The target was a DUF4911 domain-containing protein from Eubacteriales, or possibly one domain of it. The site combined a largely hydrophobic helical surface, edged with lysine and glutamate, with an adjoining loop and short strand. The binder was an antibody Fv. All structures and binding effects described here were computed, and none was measured.

Target sequence: METGDKLMNFSEPQGVQLSDLDLIIKARIDRSQIQLLCKLVEGLGHLGVVTTTNKALGEVMIQTTRHCWPELEGVVKEMPLEIEFV

Starting design: VH: EVQLVESGGGLVQPGGSLRLSCAASGFTSSTYSMHWVRQAPGKGLEWVAATWNIIDLTTYADSVKGRFTISADTSKNTAYLQMNSLRAEDTAVYYCARSDGTKSSGMQYWGQGTLVTVSS VL: DIQMTQSPSSLSASVGDRVTITCRASQSINDRLAWYQQKPGKAPKLLIYSASNLQSGVPSRFSGSRSGTDFTLTISSLQPEDFATYYCQQGYKPYTFGQGTKVEIK

Computed backbone of the complex, before any changes:
């Protein structure tokens, strides 16, 4: 029994390398908090990558996997971030 | 076997200082938040302060800003609340509380509380 | 600061009654709301997180719902152990609690 396709779309399916991140989550966050979000995701190390798509509007893109997103979403929702997922 | 135990409460005069401790045990998550919540006798809950460890952030209720400081010693699994310039309205049972670092936006774990009385 | 206005402040009910408690946020908080139960002399107990998710070990007679900035805790059939004070708490900004609702025996 495989415990599922953990974070390992990268170990097993080697689909597109950057697009091994098979889920894109769009979000809007208070622009003053973009750096906190980046610090959070960097501190987790492996759950996703944050890209700012419109700094003035607080628009960001979180590239992750379907396997990682439930954990990443949970951690983000624990933080005092004014963030909305689109 | 998850446990939070507060200590350091007591009687103190207005203008005095007190440090509360919250010892944590049985936790396995490395991502968490630690909160102090107080309840004056016969009154509701009031959130006081928190630290979010992974983003190294501390936040305070306006009623305590500049007087209280939250901190932690991860080697001892202990959080602290340093309370300075205490006032009668700070009299309360002080709880520490912790999220488990998952998809909860609430505080899953609570200590038993420690009483702080500020009185002449 | 986000204010959480909870109502009613108290209510009397009988075992078996359906009880509804509401909490209104002063601004959008998305689904970042928790409900707690507190009995005298005890620490609060988490019942509902993220507006509608039942915390592990909490009986299914408890449920939460959201309509915009209005949040509701429902106890479908009140039991003797449910007589307590209930609090909502927003988790969108540094946290704030509602004023509490005391549920008493009629």
């Amino acid at each position: 029994m495989e415990t599922g396709d953990k974070l390992m779309n990268f170990s097993e399916p080697q689909g597109v390398q950057l697009s091994d991140l098979d889920l894109i989550i769009k979000a809007r966050i208070d622009r003053s908090q973009i750096q906190l979000l980046c610090k959070l995701v960097e501190g987790l190390g492996h759950l996703g990558v944050v890209t700012t798509t419109n700094k003035a509007l607080g628009e960001v893109m979180i590239q992750t996997t379907r396997h990682c997103w439930p954990e990443l979403e949970g951690v983000v929702k624990e933080m005092p971030l004014e963030i909305e997922f689109v | 076997e998850v446990q939070l135990v507060e200590s350091g409460g007591g009687l103190v005069q207005p203008g005095g200082s007190l440090r509360l401790s919250c010892a944590a045990s049985g936790f396995t998550s490395s991502t968490y938040s630690m909160h102090w919540v107080r309840q004056a006798p016969g009154k509701g809950l009031e959130w006081v302060a928190a630290t979010w460890n992974i983003i190294d952030l501390t936040t305070y209720a306006d009623s305590v800003k500049g007087r209280f400081t939250i901190s932690a010693d991860t080697s001892k699994n202990t959080a602290y609340l340093q309370m300075n310039s205490l006032r009668a309205e700070d009299t309360a049972v002080y709880y520490c509380a912790r999220s488990d670092g998952t998809k909860s936006s609430g505080m899953q774990y609570w200590g038993q509380g420690t009483l702080v009385t500020v009185s002449s | 600061d986000i204010q959480m206005t909870q109502s009613p402040s108290s209510l009397s009910a009988s075992v078996g009654d359906r009880v509804t408690i509401t909490c209104r946020a002063s601004q959008s908080i998305n689904d970042r709301l928790a409900w707690y139960q507190q009995k005298p002399g005890k620490a609060p107990k988490l019942l509902i997180y993220s507006a509608s998710n039942l915390q592990s070990g909490v009986p299914s007679r408890f449920s939460g719902s959201r309509s915009g900035t209005d949040f509701t805790l429902t106890i479908s059939s009140l039991q003797p152990e449910d007589f307590a004070t209930y609090y909502c708490q927003q988790g969108y900004k540094p946290y704030t609690f509602g004023q509490g609702t005391k549920v008493e025996i009629k």

Numbering runs sequentially along each chain rather than by an antibody scheme. Binder residues are marked VH or VL, and unmarked residues belong to the target. Initially, CDR-H2 covered the region around L40, M79 and P80, CDR-H3 met E78, and the VL loops lay along K77 to I83.

The first trial combined VH S99L, VH K103L and VL Y92R. VH S99 had hydrogen-bonded to E78, VH K103 had grazed G74 and E78, and VL Y92 had rested against E82. Engineered into the starting design, the substitutions were predicted to loosen binding, and no reliable pose emerged. The leucines removed a hydroxyl and a positive charge near E78, perhaps leaving its carboxylate poorly partnered.

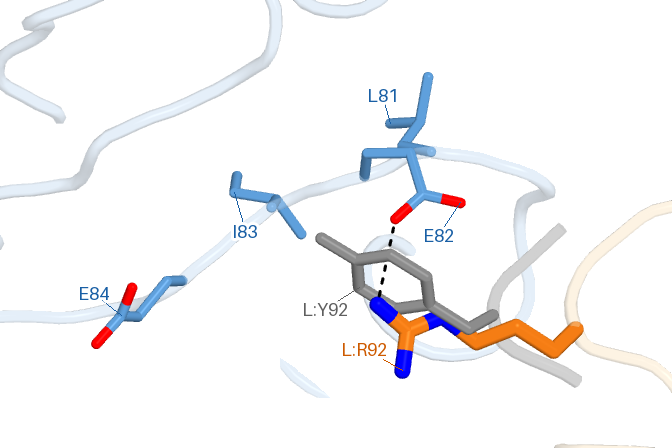
VL Y92R beside target L81 to E84, with the old side chain gray, the new one orange and target residues blue. Each close-up shows one of several predicted models, with close polar atoms joined by dashes; a bond that most other predictions lack is treated as absent in the text.

Trial 2 paired VH I55D with VH T102K. VH I55 had contacted L40 and M79 and made a backbone hydrogen bond to K39, while VH T102 had skimmed G74, V75 and E78. With this pair, predicted binding weakened, and the Fv could not be placed confidently. Aspartate would plausibly be costly to bury against leucine and methionine.

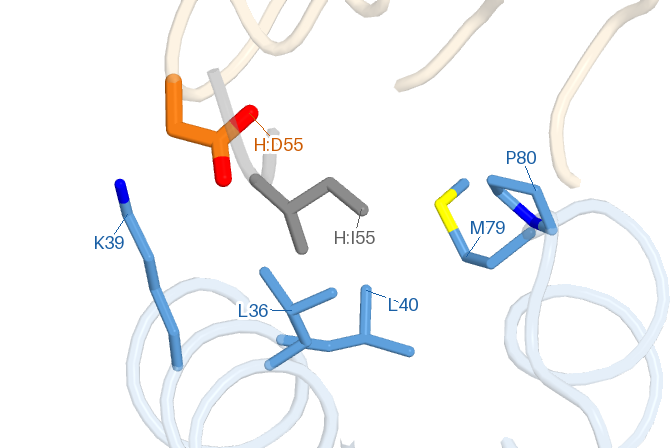
VH I55D, overlaid on the earlier pose, near target K39, L40 and M79.

Trial 3 introduced VL G91T and VL Y95D, at positions that had lightly touched M79 and E78, respectively. In silico, the pair lowered affinity and left the pose uncertain. The aspartate may have repelled E78, or threonine may have crowded the space left by glycine.

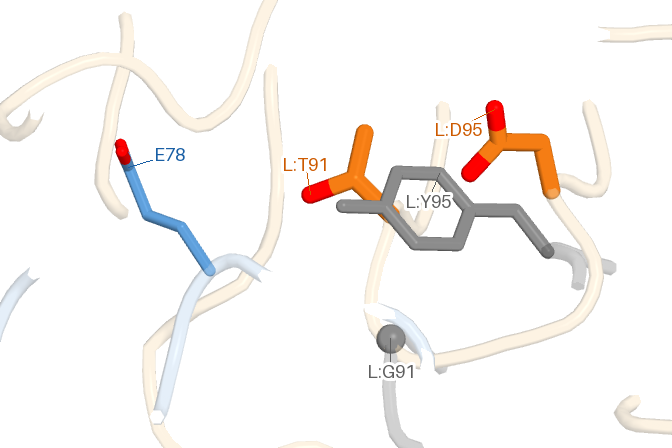
VL G91T and VL Y95D with target E78.

Trial 4 tested VH G101K and VH T102K, both at the margin of V75 and E78. Built into the starting design, the lysines were predicted to loosen binding, with no dependable pose. Although their charge complemented E78, the loop may have lacked room for long side chains.

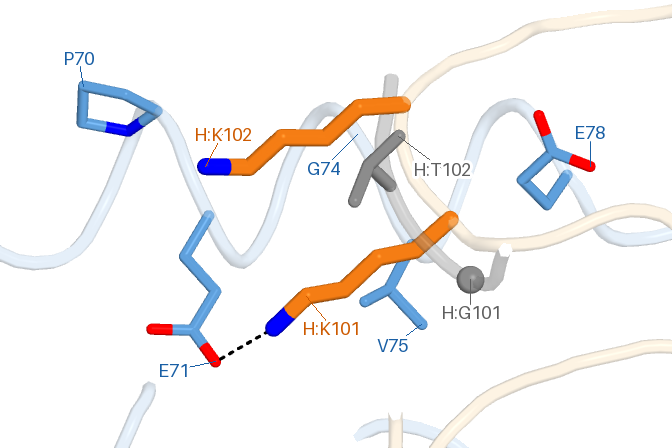
VH G101K and VH T102K near target E71, V75 and E78.

Trial 5 comprised VH S33D, VH L57D and VH S104D. VH S33 had brushed E78, VH L57 had lain against P80, and the VH S104 backbone had hydrogen-bonded to E78. With these aspartates, computed binding weakened and no convincing complex formed. Added negative charge around E78, already close to VH D100, was a likely cause, as was losing the nonpolar cover on P80.

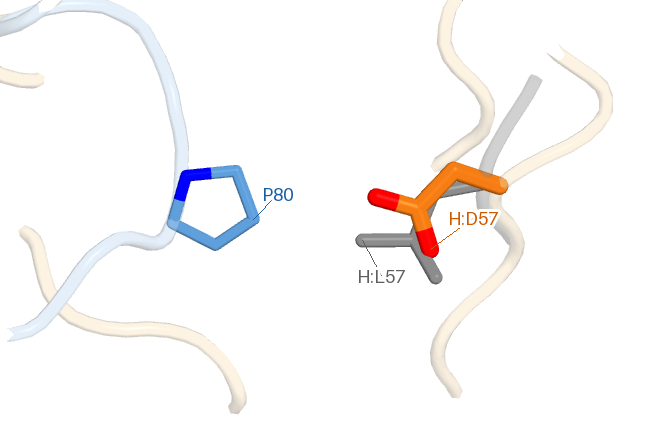
VH L57D, overlaid on the earlier pose, beside target P80.

Trial 6 brought together VH G101R, VL N30S and VL Y92E. VH G101 had bordered V75 and E78, VL N30 had hydrogen-bonded to the I83 backbone, and VL Y92 had contacted E82. In silico, the set reduced affinity, leaving the orientation unresolved. Glutamate may have repelled E82, and arginine may have been too bulky in place of glycine.

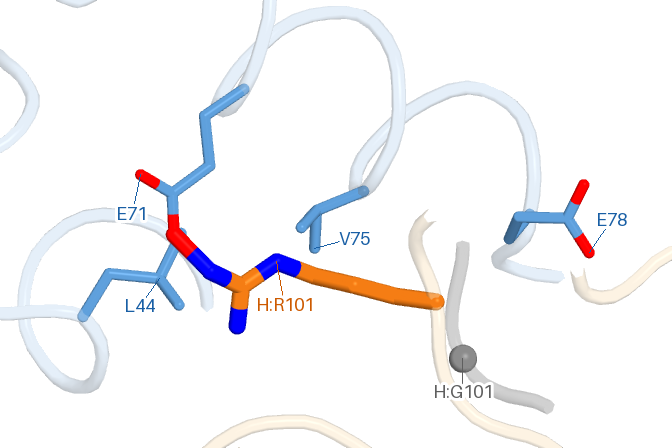
VH G101R near target L44, E71, V75 and E78.

Trial 7 made VH T31S, VL R32Y and VL K93L. VH T31 had grazed L44, V75 and M79. VL R32 had lain along K77 and hydrogen-bonded to the backbone of K77, M79 and L81, and VL K93 had formed a salt bridge with E82. Placed in the starting design, the substitutions were predicted to loosen binding, and no trustworthy pose was found. Tyrosine probably could not replace arginine's array of hydrogen-bond donors, and leucine could not pair with E82.

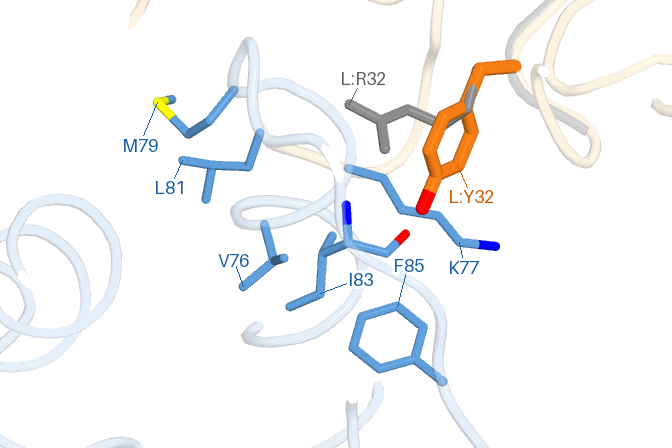
VL R32Y, overlaid on the earlier pose, near target K77, M79 and L81.

Trial 8 combined VH T31K, VH I55T and VH S104L. The original residues had, respectively, skirted L44, V75 and M79, contacted K39, L40 and M79, and bonded to E78 through the backbone. With these changes, modelled binding weakened and the pose was indeterminate. Lysine and threonine may both have been too polar for the hydrophobic patch.

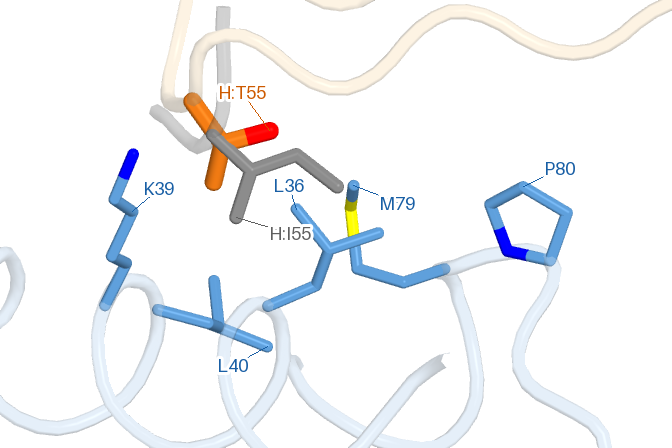
VH I55T near target K39, L40 and M79.

Trial 9 introduced VL N30T, VL G91N and VL Y92F, replacing residues that had bonded to the I83 backbone, grazed M79 and contacted E82, respectively. In silico, the set raised affinity greatly, and this variant became the best design so far. VL T30 now rested against E84, VL F92 retained E82, and VL N91 lightly touched K77 and M79. VL P94 also gained contact with P80, and VL Y95 a hydrogen bond to the E78 backbone. CDR-L3 seemed to have settled more closely against the target, although no single substitution could be credited.

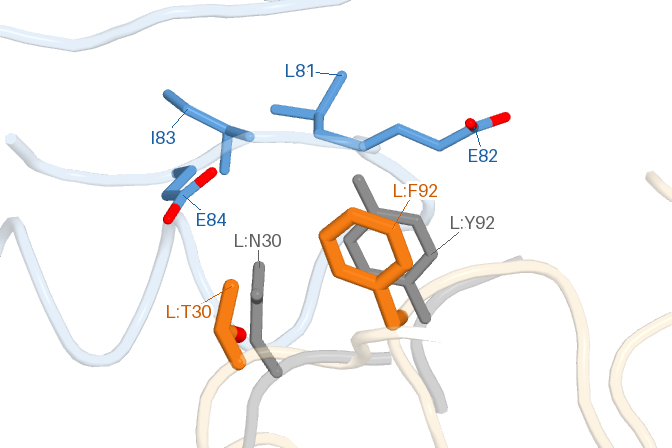
VL Y92F and VL N30T beside target L81 to E84.

Trial 10 tested VH I55M, VL D31W and VL F92M. VH I55 had contacted L36, K39, L40 and M79, VL D31 had formed a salt bridge with K77, and VL F92 had lain against E82. Engineered into the best design so far, the substitutions were predicted to loosen binding sharply, with no credible pose. Tryptophan removed the charge partner of K77, and flexible methionines may have fitted less well than the residues they replaced.

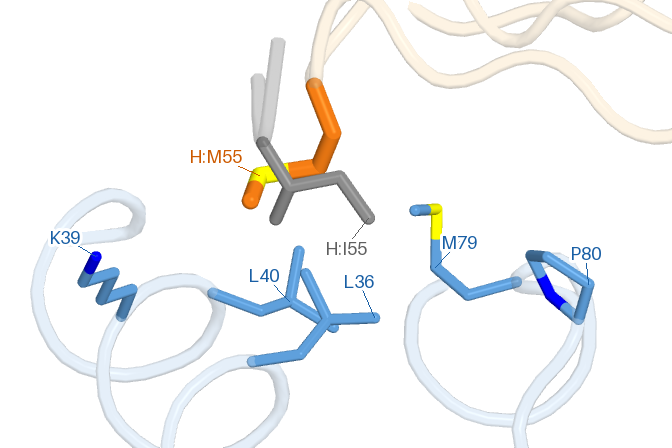
VH I55M near target L36, K39, L40 and M79.

Trial 11 comprised VH S33T, VL R32I and VL P94G. VH S33 by now hydrogen-bonded to E78, VL R32 still held the target backbone, and VL P94 touched P80. With this set, predicted binding weakened greatly and the Fv found no clear placement. Isoleucine's side chain cannot donate hydrogen bonds, which was a likely cause, and glycine may also have slackened CDR-L3.

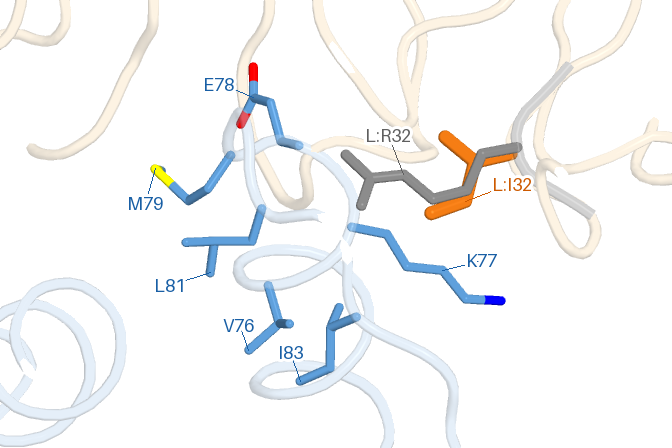
VL R32I, overlaid on the earlier pose, near target K77, M79 and L81.

Trial 12 paired VL F92R with VL K93T, both at positions contacting E82. In silico, the pair lowered affinity steeply and gave no reliable complex. As in the first trial, arginine at VL position 92 brought no evident benefit from the nearby acid, hinting that a ring suited this place better than a complementary charge.

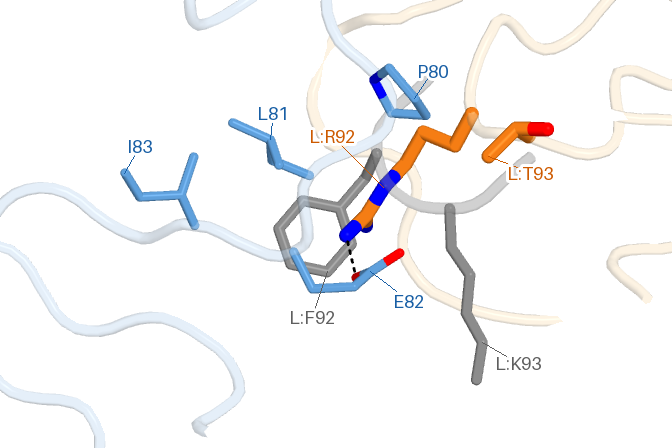
VL F92R and VL K93T beside target P80 to I83.

Trial 13 made VH W52F and VH L57Y. VH W52 had covered M79 and P80 and hydrogen-bonded to the E78 backbone, while VH L57 had touched P80. Added to the best design so far, the pair was predicted to tighten binding and was carried forward. VH F52 lay against E78 and M79 without that bond, and VH Y57 spanned L36, M79 and P80. VH T31 gained contact with V75, and VH S33 added packing and a backbone hydrogen bond to E78. Contacts from VH I54 to M79 and VL P94 to P80 disappeared, as did the VH I55 bond to K39. The smaller ring may have let the tyrosine cover enough hydrophobic surface to outweigh these losses.

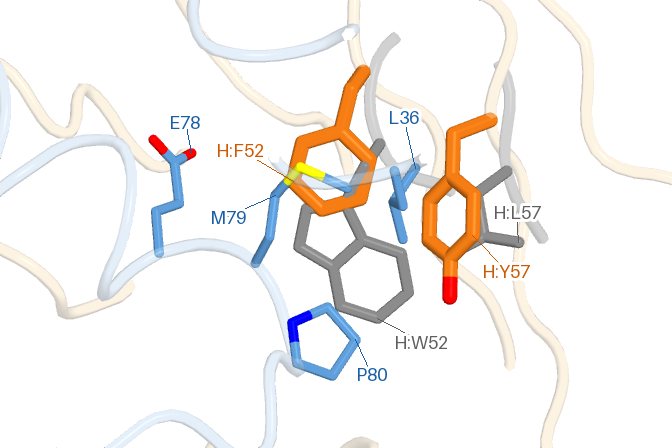
VH W52F and VH L57Y near target L36, E78, M79 and P80.

Trial 14 combined VH I54F, VH G101P and VH S104P. VH I54 had contacted G43 and L44, the VH G101 backbone had bonded to E78, and VH S104 had no persistent contact. With these substitutions, predicted binding held about steady, and they were not retained. VH F54 reached L40, V75, E78 and M79. VH P101 touched V75 and E78 but, lacking an amide hydrogen, lost the bond, and VH P104 remained unengaged. The VH S33 backbone bond and VH S99 packing with E78 also went, along with the VH T31 contact to V75. Gains from the ring may have been offset around E78.

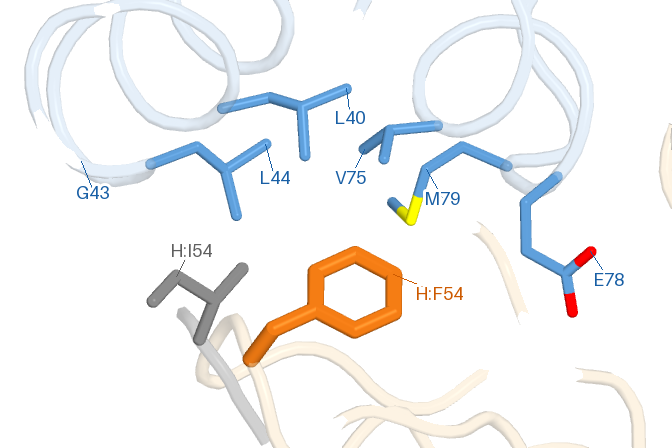
VH I54F near target L40, L44, V75 and M79.

Trial 15 introduced VH F52L, VH I54L and VL Y95R. VH F52 had contacted E78 and M79, VH I54 had touched G43 and L44, and VL Y95 had covered P80 while bonding to the E78 backbone. In silico, the set reduced affinity greatly, and no pose could be trusted. Removing both aromatic rings probably left M79 and P80 poorly enclosed.

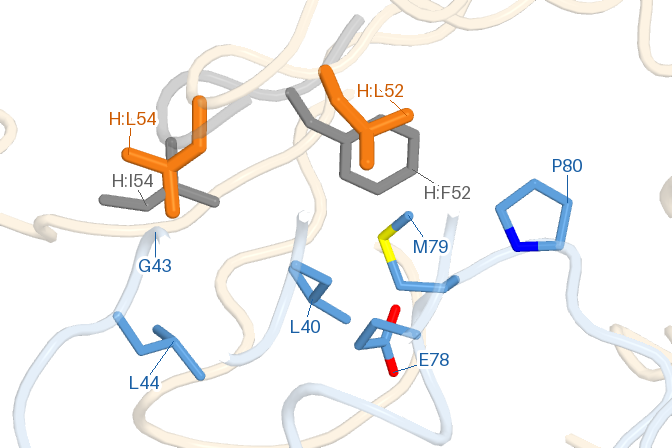
VH F52L and VH I54L near target L44, E78, M79 and P80.

Trial 16 tested VH I54F with VL P94T and VL Y95F. VH I54 had lain against G43 and L44, VL P94 had grazed P80, and VL Y95 had engaged P80 and the E78 backbone. Engineered into the best design so far, the substitutions were predicted to tighten binding, and all were kept. VH F54 contacted L40, V75 and M79, VL T94 remained peripheral, and VL F95 kept P80 but lost the hydrogen bond. VH T31 no longer packed against V75, nor VH S33 and VH F52 against E78. The comparison with trial 14 suggested that VH F54 filled the hydrophobic patch usefully when CDR-H3 was left intact, though the VL changes may also have contributed.

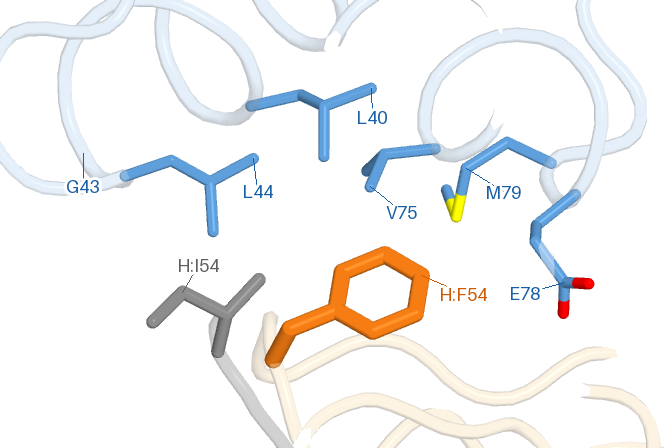
VH I54F beside target L40, V75, E78 and M79.

Trial 17 comprised VH F52R, VH Y57L and VL R32S. The VH rings had both covered M79, with VH Y57 also reaching L36 and P80, and VL R32 had held the backbone of K77, M79 and L81. With these changes, computed binding weakened markedly and the complex had no well-defined pose. Serine was probably too short to reach that backbone, while M79 would have lost aromatic cover and gained a charged neighbour.

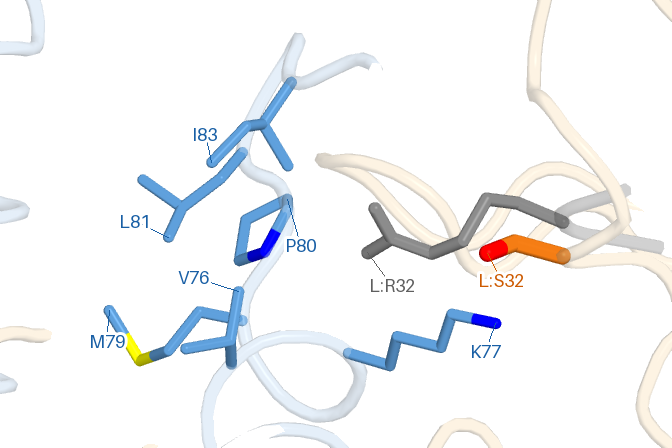
VL R32S, overlaid on the earlier pose, near target K77, M79 and L81.

Trial 18 paired VH F54K with VL R32K. VH F54 had contacted L40, V75 and M79, and VL R32 had kept its backbone bonds. In silico, the pair lowered affinity. VH K54 touched only L44, while VL K32 still lay along K77 and bonded to the M79 and L81 backbone, but no longer to that of K77. VH T31 regained V75 and VH F52 regained E78 and P80, whereas VH Y57 lost P80. Lysine appeared to be a partial substitute for arginine and a poor one for the ring, although their costs could not be separated.

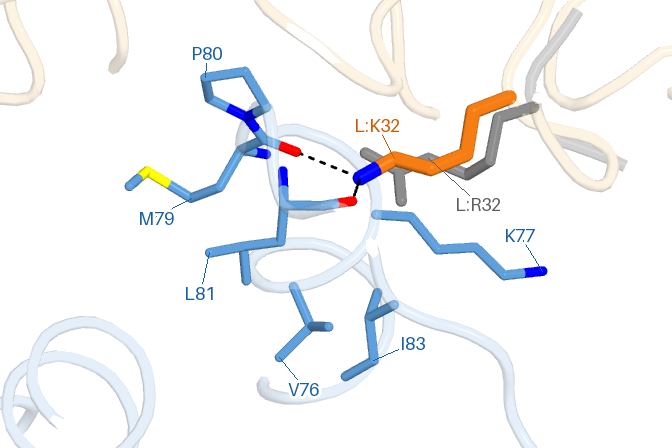
VL R32K near target K77, M79 and L81.

The best design overall came from trial 16 and carried VH W52F, VH I54F, VH L57Y, VL N30T, VL G91N, VL Y92F, VL P94T and VL Y95F. It was predicted to bind far better than the starting design, although its modelled interface was only moderately confident.

Final design: VH: EVQLVESGGGLVQPGGSLRLSCAASGFTSSTYSMHWVRQAPGKGLEWVAATFNFIDYTTYADSVKGRFTISADTSKNTAYLQMNSLRAEDTAVYYCARSDGTKSSGMQYWGQGTLVTVSS VL: DIQMTQSPSSLSASVGDRVTITCRASQSITDRLAWYQQKPGKAPKLLIYSASNLQSGVPSRFSGSRSGTDFTLTISSLQPEDFATYYCQQNFKTFTFGQGTKVEIK

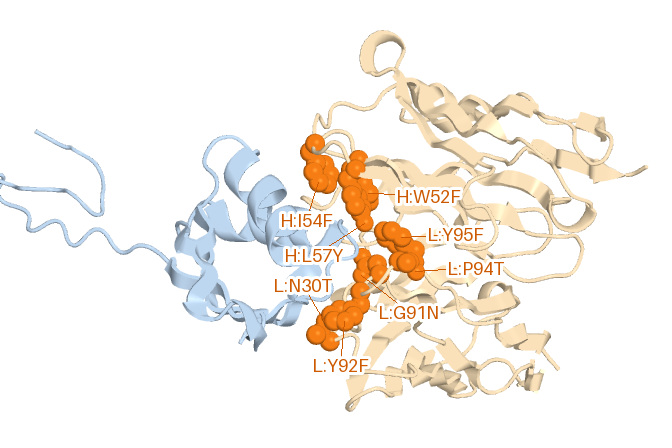
The final complex, with the target pale blue, the binder pale orange and side chains that differ from the start as orange spheres.

For this target, the predictions favored hydrophobic, largely aromatic cover over L36, L40, V75, M79 and P80, supplied by VH F52, VH F54, VH I55, VH Y57 and VL F95. They favored a long hydrogen-bond donor, VL R32, against the backbone of K77, M79 and L81, with VL N91 also bonding to the K77 backbone and acidic VL D31 pairing with its side chain. E78 was best served by small neutral partners, namely VH S33, VH S99 and the VH G101 backbone. Along E82 to E84, the preferred residues were aromatic VL F92, long-chained VL K93 and compact VL T30.

The predictions disfavored designs that added acids near E78 or E82, put charges on the hydrophobic patch, placed long basic residues at VH positions 101 and 102, or replaced VL R32. Because every trial changed several residues together, these preferences remained inferences from combinations.